# Fitting an antibody to a Streptomycetaceae carrier domain

The site on this carrier domain-containing protein from Streptomycetaceae poses a mixed chemical problem. Its helices display nonpolar side chains among charged ones, so an antibody must cover an oily patch without burying charges that lack partners.

Target: MNGRELLAQCVSAPGVLDSLTDDQDLREAGLNSGEIVLAVMRLEERLGRALDDDEIASVTTIAGIDALLRPAGGPTADTQDAA

Starting antibody Fv: VH: EVQLVESGGGLVQPGGSLRLSCAASGFRIGKASLNWVRQAPGKGLEWVGEIKREKDGGTTHYAESVKGRFTISRDDSKNSLYLQMNSLKTEDTAVYYCARRLEIPIDPDFPIYALHPWGQGTTVTVSS VL: DIVMTQTPLSLSVTPGQPASISCKSSQSLENSYGYTSLNWVLQKPGQSPQRLIYEVSNRYSGVPDRFSGSGSGTDFTLKISRVEAEDVGVYYCMQEGEHPTFGQGTKLEIK

Backbone model:
Amino acid sequence: MNGRELLAQCVSAPGVLDSLTDDQDLREAGLNSGEIVLAVMRLEERLGRALDDDEIASVTTIAGIDALLRPAGGPTADTQDAA
Amino acid sequence: EVQLVESGGGLVQPGGSLRLSCAASGFRIGKASLNWVRQAPGKGLEWVGEIKREKDGGTTHYAESVKGRFTISRDDSKNSLYLQMNSLKTEDTAVYYCARRLEIPIDPDFPIYALHPWGQGTTVTVSS
Amino acid sequence: DIVMTQTPLSLSVTPGQPASISCKSSQSLENSYGYTSLNWVLQKPGQSPQRLIYEVSNRYSGVPDRFSGSGSGTDFTLKISRVEAEDVGVYYCMQEGEHPTFGQGTKLEIK
């Protein structure tokens, strides 16, 4: 799943995503605060962990969401796994 | 998985004390703003109080109905939130929920808030 | 504290008929940037509260499109276009300014 696919689940008007560049601010492009809240909740569900403040701040662009969805590799993938 | 799980509810006499716990998974307890919300039998939801995240000073705030009797704290080593309830009254009988207040600082002066997740609740009965 | 007032407090609806719930706040919930932190939650019998609508009109994922929210300033409405048996429960409006406050709840029943 990429950032555009995730946001398509969050927006009421999916056509708004077609005109966006990856670096464009989502609020300035017409996403409301509720759609952004839902995007954060979907990211946390997908990642199995809470986002920190810097990560939440990056949920303002498609590129920021894409970066959060990229798998972490090697020893930096230190997640608290409940399994 | 981001979860909150309450425990510690039970039957207690008026004037007694009880400590509720809320165990967090998927995040560090000090990095979130956390709330206690309660619901008396057959009644609506009532905010009880909060503890701010560490970066915001970790301060606590309470509803007037519980000020001076209830204390919210957290223990980073156990990743847990606590509600210490003293001088309990029959009016304190309720299901107690903990909930994270998600704060999205898109605008630093005007953040977006949402309560998510909620715990399943723990029941406190204050009865003679 | 911002006081949230719901009407009606109880609602009995024939299946397939519409329902409407009003929520009024003691002060405007709109900030200077146009954000309105007005949410609706549903508490089904025996369950913890679940999120239904956020920022006035936006449905959470999995919420049927028969649920809609509207309003501005101090006056807000939740509508259910066709009530189903699974919709029974207590509906709360809530605001999330300084700290959350809730309406008294509206109990929805099937008659």
């Amino acid at each position: 799943m990429n950032g555009r696919e995730l946001l398509a689940q969050c927006v009421s008007a999916p056509g708004v995503l077609d005109s966006l560049t990856d670096d464009q601010d989502l609020r300035e492009a017409g996403l409301n605060s509720g759609e952004i809240v839902l995007a954060v909740m979907r990211l946390e569900e997908r990642l199995g962990r809470a986002l920190d403040d810097d990560e939440i701040a990056s949920v303002t662009t498609i590129a920021g969401i894409d970066a959060l969805l990229r798998p972490a590799g090697g020893p930096t993938a230190d997640t608290q796994d409940a399994a | 998985e981001v979860q909150l799980v309450e425990s510690g509810g039970g039957l207690v006499q008026p004037g007694g004390s009880l400590r509720l716990s809320c165990a967090a998974s998927g995040f560090r307890i000090g990095k979130a703003s956390l709330n206690w919300v309660r619901q008396a039998p057959g009644k609506g939801l009532e905010w009880v109080g909060e503890i701010k995240r560490e970066k915001d000073g970790g301060t606590t705030h309470y509803a007037e109905s519980v000020k001076g009797r209830f204390t919210i704290s957290r223990d980073d080593s156990k990743n847990s939130l606590y509600l210490q309830m003293n001088s309990l009254k029959t009016e304190d009988t309720a299901v107690y929920y903990c909930a994270r207040r998600l704060e999205i600082p898109i605008d630093p002066d005007f953040p977006i808030y949402a309560l998510h997740p909620w715990g399943q609740g723990t029941t406190v009965t204050v009865s003679s | 504290d911002i006081v949230m007032t719901q009407t009606p407090l109880s609602l009995s609806v024939t299946p397939g008929q519409p329902a409407s719930i009003s929520c009024k706040s003691s002060q405007s919930l709109e900030n200077s940037y146009g954000y309105t932190s007005l949410n609706w939650v549903l508490q089904k019998p025996g369950q913890s509260p679940q999120r239904l609508i956020y920022e006035v009109s936006n449905r959470y994922s999995g919420v049927p499109d028969r649920f809609s929210g509207s309003g501005s300033g101090t006056d807000f409405t939740l509508k259910i276009s066709r009530v189903e048996a699974e919709d029974v429960g207590v509906y709360y409006c809530m605001q999330e300014g300084e700290h959350p406050t809730f309406g008294q709840g509206t109990k929805l029943e099937i008659k």

Numbering is sequential along each chain. All structures and effects on binding described here come from computation rather than laboratory tests.

Initially, heavy-chain CDR-H3 covers target Ile36, Val37, Val40 and Met41. Heavy-chain Arg100 pairs with target Glu44, and heavy-chain Arg53 and Lys55 with target Asp53. Each variant is compared with the parent sequence, the best design so far.

1. Per the model, light-chain Y35H probably leaves recognition of the target intact. In CDR-L1, Tyr35 rests against target Arg27 and Ser33, whereas the smaller histidine makes no lasting contact. Light-chain Glu55 also loses its hydrogen bonds to the target backbone. These contacts appear dispensable here, but nothing is gained and tyrosine stays.

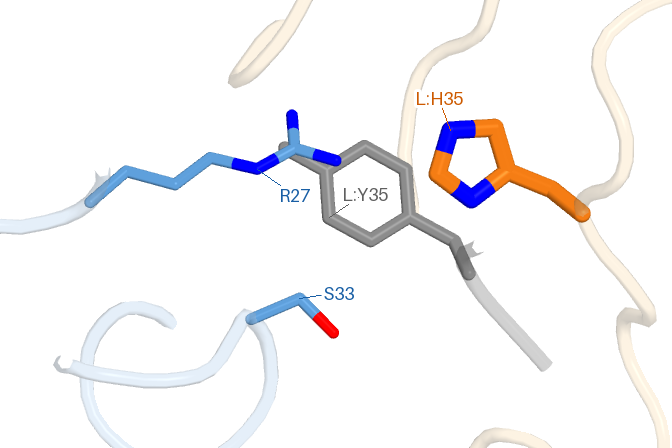
Light-chain Y35H, with the old side chain gray, the new one orange, and target Arg27 and Ser33 blue. The close-ups each come from a single predicted structure, whose polar contacts are dashed; the text counts only contacts that most of the models share.

2. Due to heavy-chain L102W and I106Q with light-chain E55Q, the predicted interaction is severely undermined. In the parent sequence, heavy-chain Leu102 touches target Val40 and Met41, heavy-chain Ile106 meets target Arg27, Ile36 and Thr60, and light-chain Glu55 hydrogen-bonds to target Ser33 and Gly34. The variant cannot be placed reliably, so crowding and added polarity are only possible causes. It is discarded.

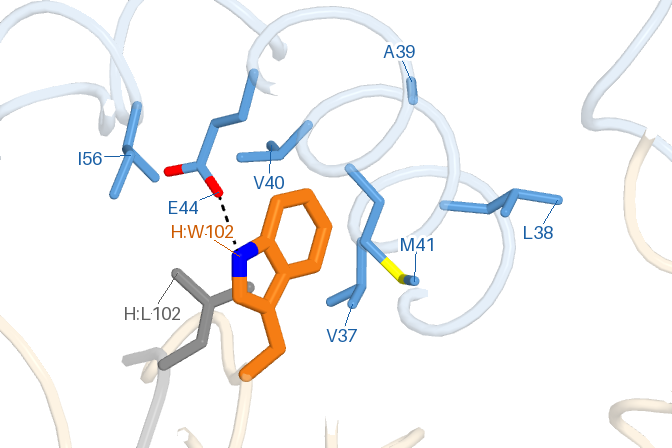
Heavy-chain L102W beside target Val40, Met41 and Glu44.

3. Scoring heavy-chain R53K and L102H with light-chain Y60I suggests poorer binding. These substitutions alter the CDR-H2 salt bridge partner of target Asp53 and the nonpolar cover over target Leu38, Val40 and Met41. The new arrangement is uncertain, no substitution can be singled out, and the parent sequence stands.

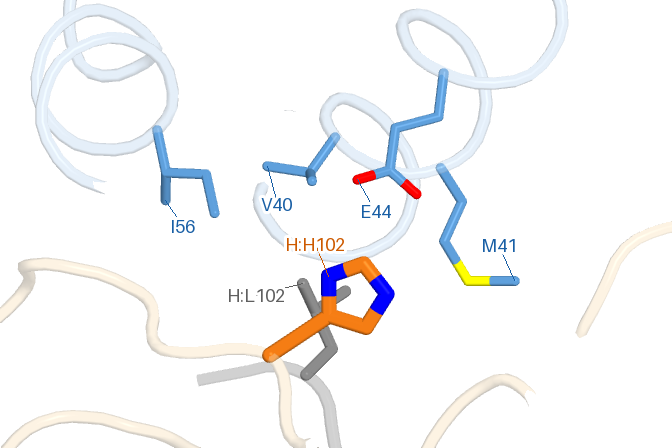
Heavy-chain L102H with target Val40, Met41, Glu44 and Ile56.

4. With heavy-chain R53Y and R100K in place, predicted binding falls sharply. The arginines form salt bridges to target Asp53 and Glu44, respectively. Tyrosine lacks the charge, and lysine lacks arginine's broad hydrogen-bonding group, so either pairing might suffer, although no dependable structure shows this. Both arginines stay.

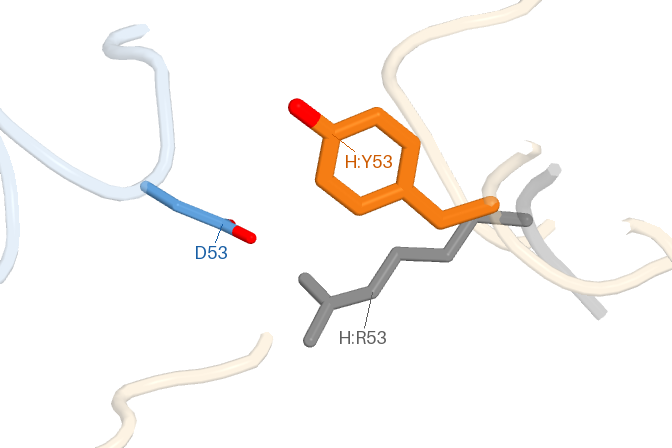
Heavy-chain R53Y and target Asp53.

5. The expected effect on affinity of heavy-chain E103T and A114L with light-chain Y60D is beneficial. In CDR-H3, Ala114 touches target Val37, while the longer leucine reaches target Met41; position 103 only grazes target Ile56 before and after. Light-chain Asp60 largely gives up tyrosine's contact with target Leu38 and Met41, and light-chain Glu55 loses its hydrogen bonds to target Ser33. Leucine may take over covering the methionine, but its contribution is not isolated. All three substitutions are carried forward.

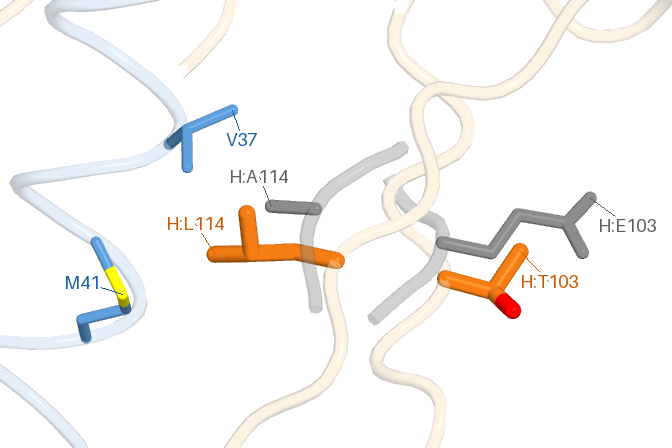
Heavy-chain A114L and E103T with target Val37 and Met41.

6. Per the model, heavy-chain L102R with light-chain S61L probably impairs recognition greatly. Heavy-chain Leu102 now only brushes the target; arginine there pairs with target Glu44, but heavy-chain Arg100 loses that same partner, suggesting competition. Light-chain position 61 trades a hydrogen bond to target Arg42 for packing along the helix. New contacts need not repay those they displace, and neither substitution is kept.

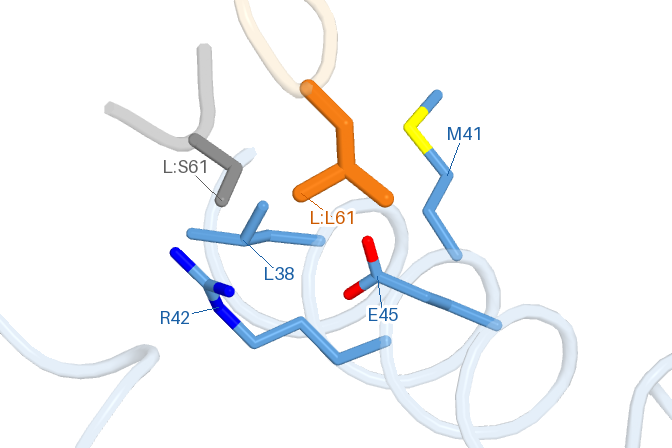
Light-chain S61L with target Leu38, Met41, Arg42 and Glu45.

7. Due to heavy-chain I106V with light-chain Y54W and S61T, the modelled interaction is much weakened. The shorter valine loses target Ile36, while threonine preserves the hydrogen bond to target Arg42. Tryptophan, in the framework, gains target Leu38 but loses Met41 and tyrosine's hydrogen bond to the target Gly34 backbone. Poorer nonpolar fit may be responsible, and the variant is dropped.

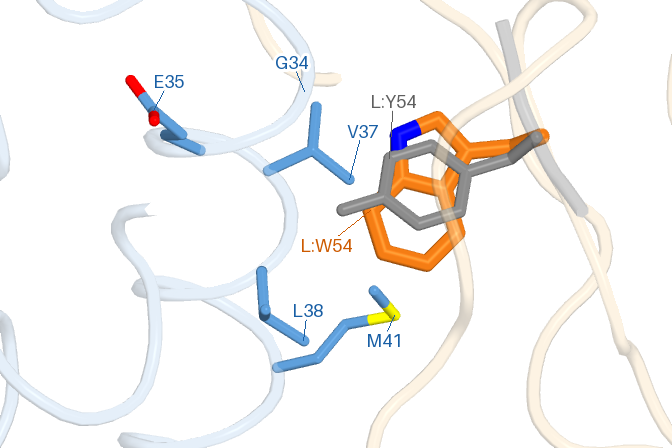
Light-chain Y54W with target Gly34, Val37, Leu38 and Met41.

8. Scoring heavy-chain L114D with light-chain S61N suggests far poorer binding. The original side chains contact target Met41 and Arg42, respectively, and their replacements cannot be located with confidence. Burying a carboxylate against methionine would plausibly be costly, because it sheds water without finding a countercharge. The parent sequence is retained.

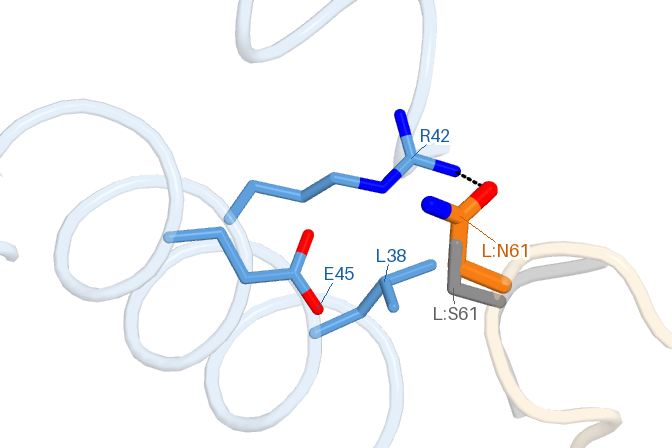
Light-chain S61N with target Leu38, Arg42 and Glu45.

9. The computed effect on affinity of heavy-chain R100H, L102E and L114W is strongly detrimental. They remove the arginine paired with target Glu44, introduce a like charge near that glutamate, and enlarge the side chain against target Met41. Repulsion and crowding are reasonable guesses, but no trustworthy complex emerges. None is adopted.

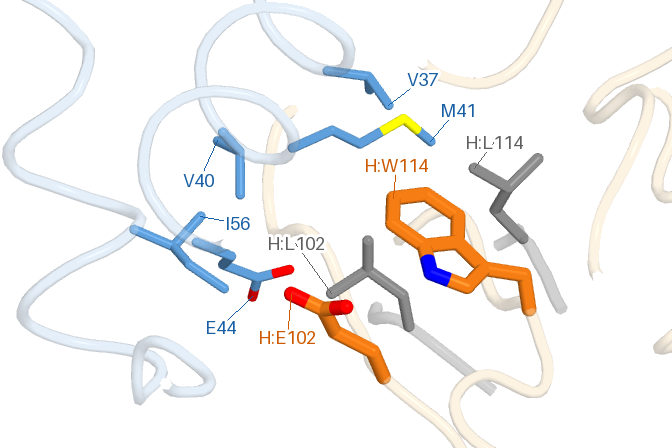
Heavy-chain L102E and L114W with target Val37, Met41 and Glu44.

10. Per the model, heavy-chain I106M probably leaves recognition about unchanged. Like isoleucine, methionine lies against target Arg27, Ser33 and Ile36, and its backbone still hydrogen-bonds to that arginine. Another nonpolar side chain of similar volume apparently serves equally well, so isoleucine remains.

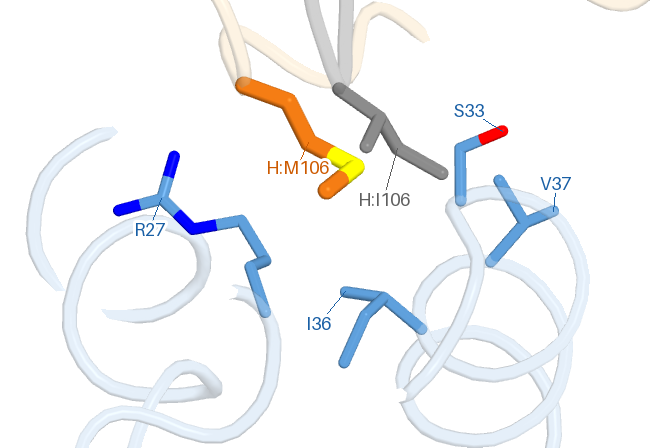
Heavy-chain I106M with target Arg27, Ser33, Ile36 and Val37.

11. Due to light-chain Y54F, the predicted interaction is reinforced. Removing the hydroxyl sacrifices the hydrogen bond to the target Gly34 backbone, yet the ring keeps its packing against target Gly34, Val37 and Met41 and adds Leu38. This lone substitution suggests that close nonpolar contact is worth more here than the hydrogen bond. Phenylalanine joins the parent sequence.

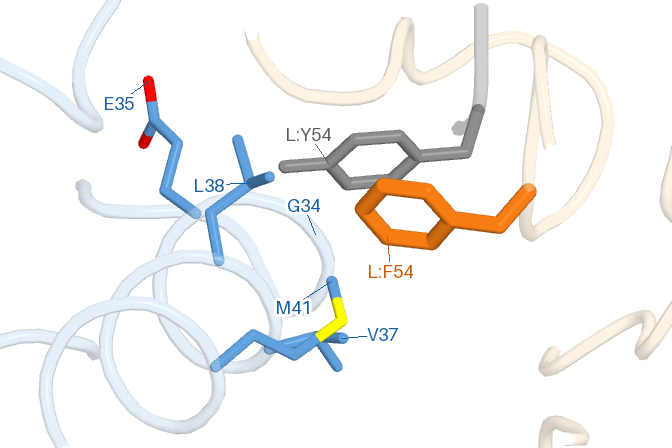
Light-chain Y54F with target Gly34, Val37, Leu38 and Met41.

12. Scoring heavy-chain R28N, L102S and I106E suggests much poorer binding. Beforehand, Arg28 in CDR-H1 has no persistent partner, while in CDR-H3 Leu102 skims target Met41 and Glu44, and Ile106 covers target Arg27, Ser33 and Ile36. Losing nonpolar surface from CDR-H3 may be the cause, though the resulting geometry is unresolved. The variant is set aside.

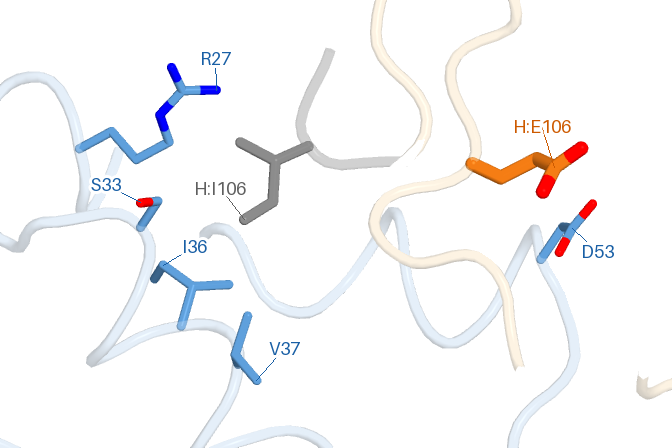
Heavy-chain I106E, overlaid on the parent sequence's pose, with target Arg27, Ser33 and Ile36.

13. With heavy-chain L102K and P111S in place, modelled binding falls. Position 111 makes no stable contact in either form. Lysine replaces leucine's glancing contacts with packing against target Ile56 and a salt bridge to target Glu44, which heavy-chain Arg100 again loses. Heavy-chain Lys31 gains a bridge to target Asp54, but heavy-chain Lys55 and Gly26 lose bonds to target Asp53 and Ala50. As in variant 6, competition for the glutamate may contribute. Neither substitution is retained.

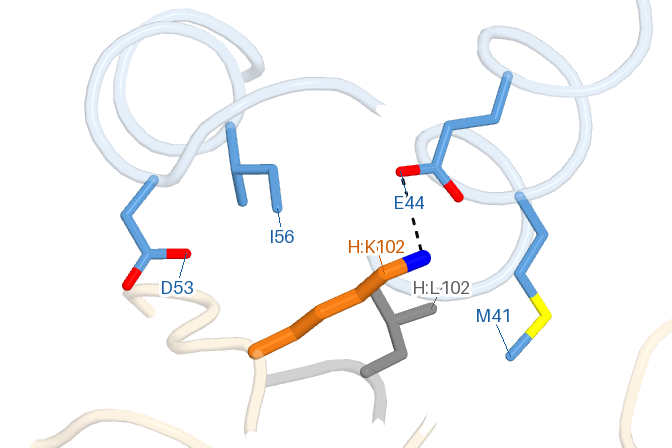
Heavy-chain L102K with target Met41, Glu44, Asp53 and Ile56.

14. The expected effect on affinity of heavy-chain I104V and D107E is beneficial. In CDR-H3, Ile104 contacts target Val37 and Val40, whereas valine contacts target Val37 and Ile56. Heavy-chain position 107 loses its faint contact with target Arg27. The smaller valine may let the loop settle differently, but the contacts do not clearly explain the gain. Both substitutions are carried forward.

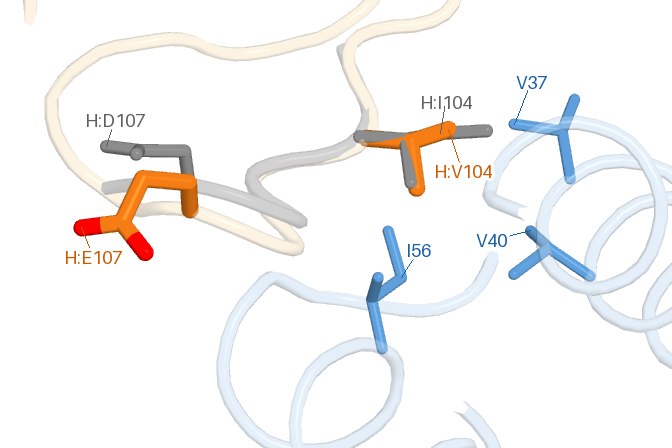
Heavy-chain I104V and D107E with target Val37, Val40 and Ile56.

15. Per the model, heavy-chain L102I and H116F with light-chain N58D probably impair recognition severely. Both heavy-chain positions lose their contact with target Met41. Light-chain Asp58 keeps asparagine's contact with target Gly34 but brings negative charge near target Glu35. Either the lost packing or repulsion could be at fault, and the parent sequence stands.

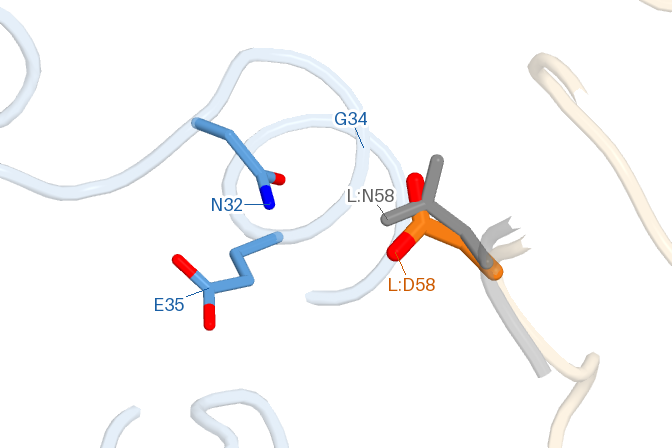
Light-chain N58D with target Asn32, Gly34 and Glu35.

The best design is variant 14, carrying heavy-chain E103T, I104V, D107E and A114L with light-chain Y54F and Y60D. It is predicted to bind far better than the starting antibody, with moderate confidence in the interface.

Final sequence: VH: EVQLVESGGGLVQPGGSLRLSCAASGFRIGKASLNWVRQAPGKGLEWVGEIKREKDGGTTHYAESVKGRFTISRDDSKNSLYLQMNSLKTEDTAVYYCARRLTVPIEPDFPIYLLHPWGQGTTVTVSS VL: DIVMTQTPLSLSVTPGQPASISCKSSQSLENSYGYTSLNWVLQKPGQSPQRLIFEVSNRDSGVPDRFSGSGSGTDFTLKISRVEAEDVGVYYCMQEGEHPTFGQGTKLEIK

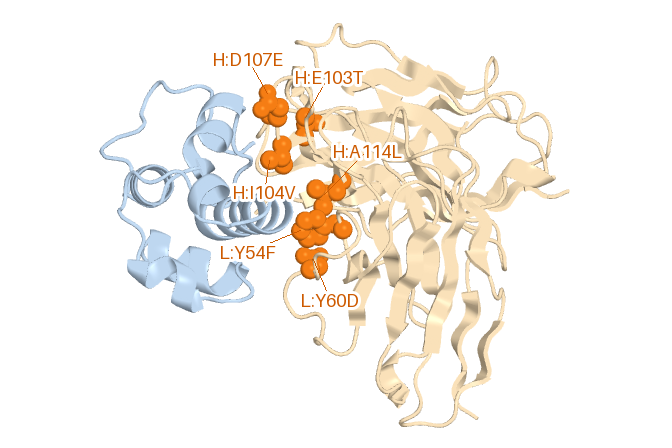
The final complex, with the target pale blue, the antibody pale orange, and side chains that differ from the start as orange spheres.

The predictions favor nonpolar cover over target Val37, Leu38 and Met41. Light-chain Phe54 has the clearest support, since its gain is isolated. Heavy-chain Leu102, Leu114 and His116 join it around the methionine, while aliphatic heavy-chain Val104, Ile106 and Ile112 extend the cover to target Ser33, Ile36 and Ile56; methionine is also tolerated at heavy-chain 106. Around this patch, the predictions favor keeping heavy-chain Arg100 opposite target Glu44, and heavy-chain Arg53 and Lys55 opposite target Asp53.

The cautions come from combined substitutions and are less certain. The predictions disfavor replacing either arginine, introducing charge at heavy-chain 102 or 114, making heavy-chain 106 polar, or enlarging light-chain 54 to tryptophan. Every variant that replaces heavy-chain Leu102 is predicted to bind worse, even when the replacement makes a salt bridge of its own.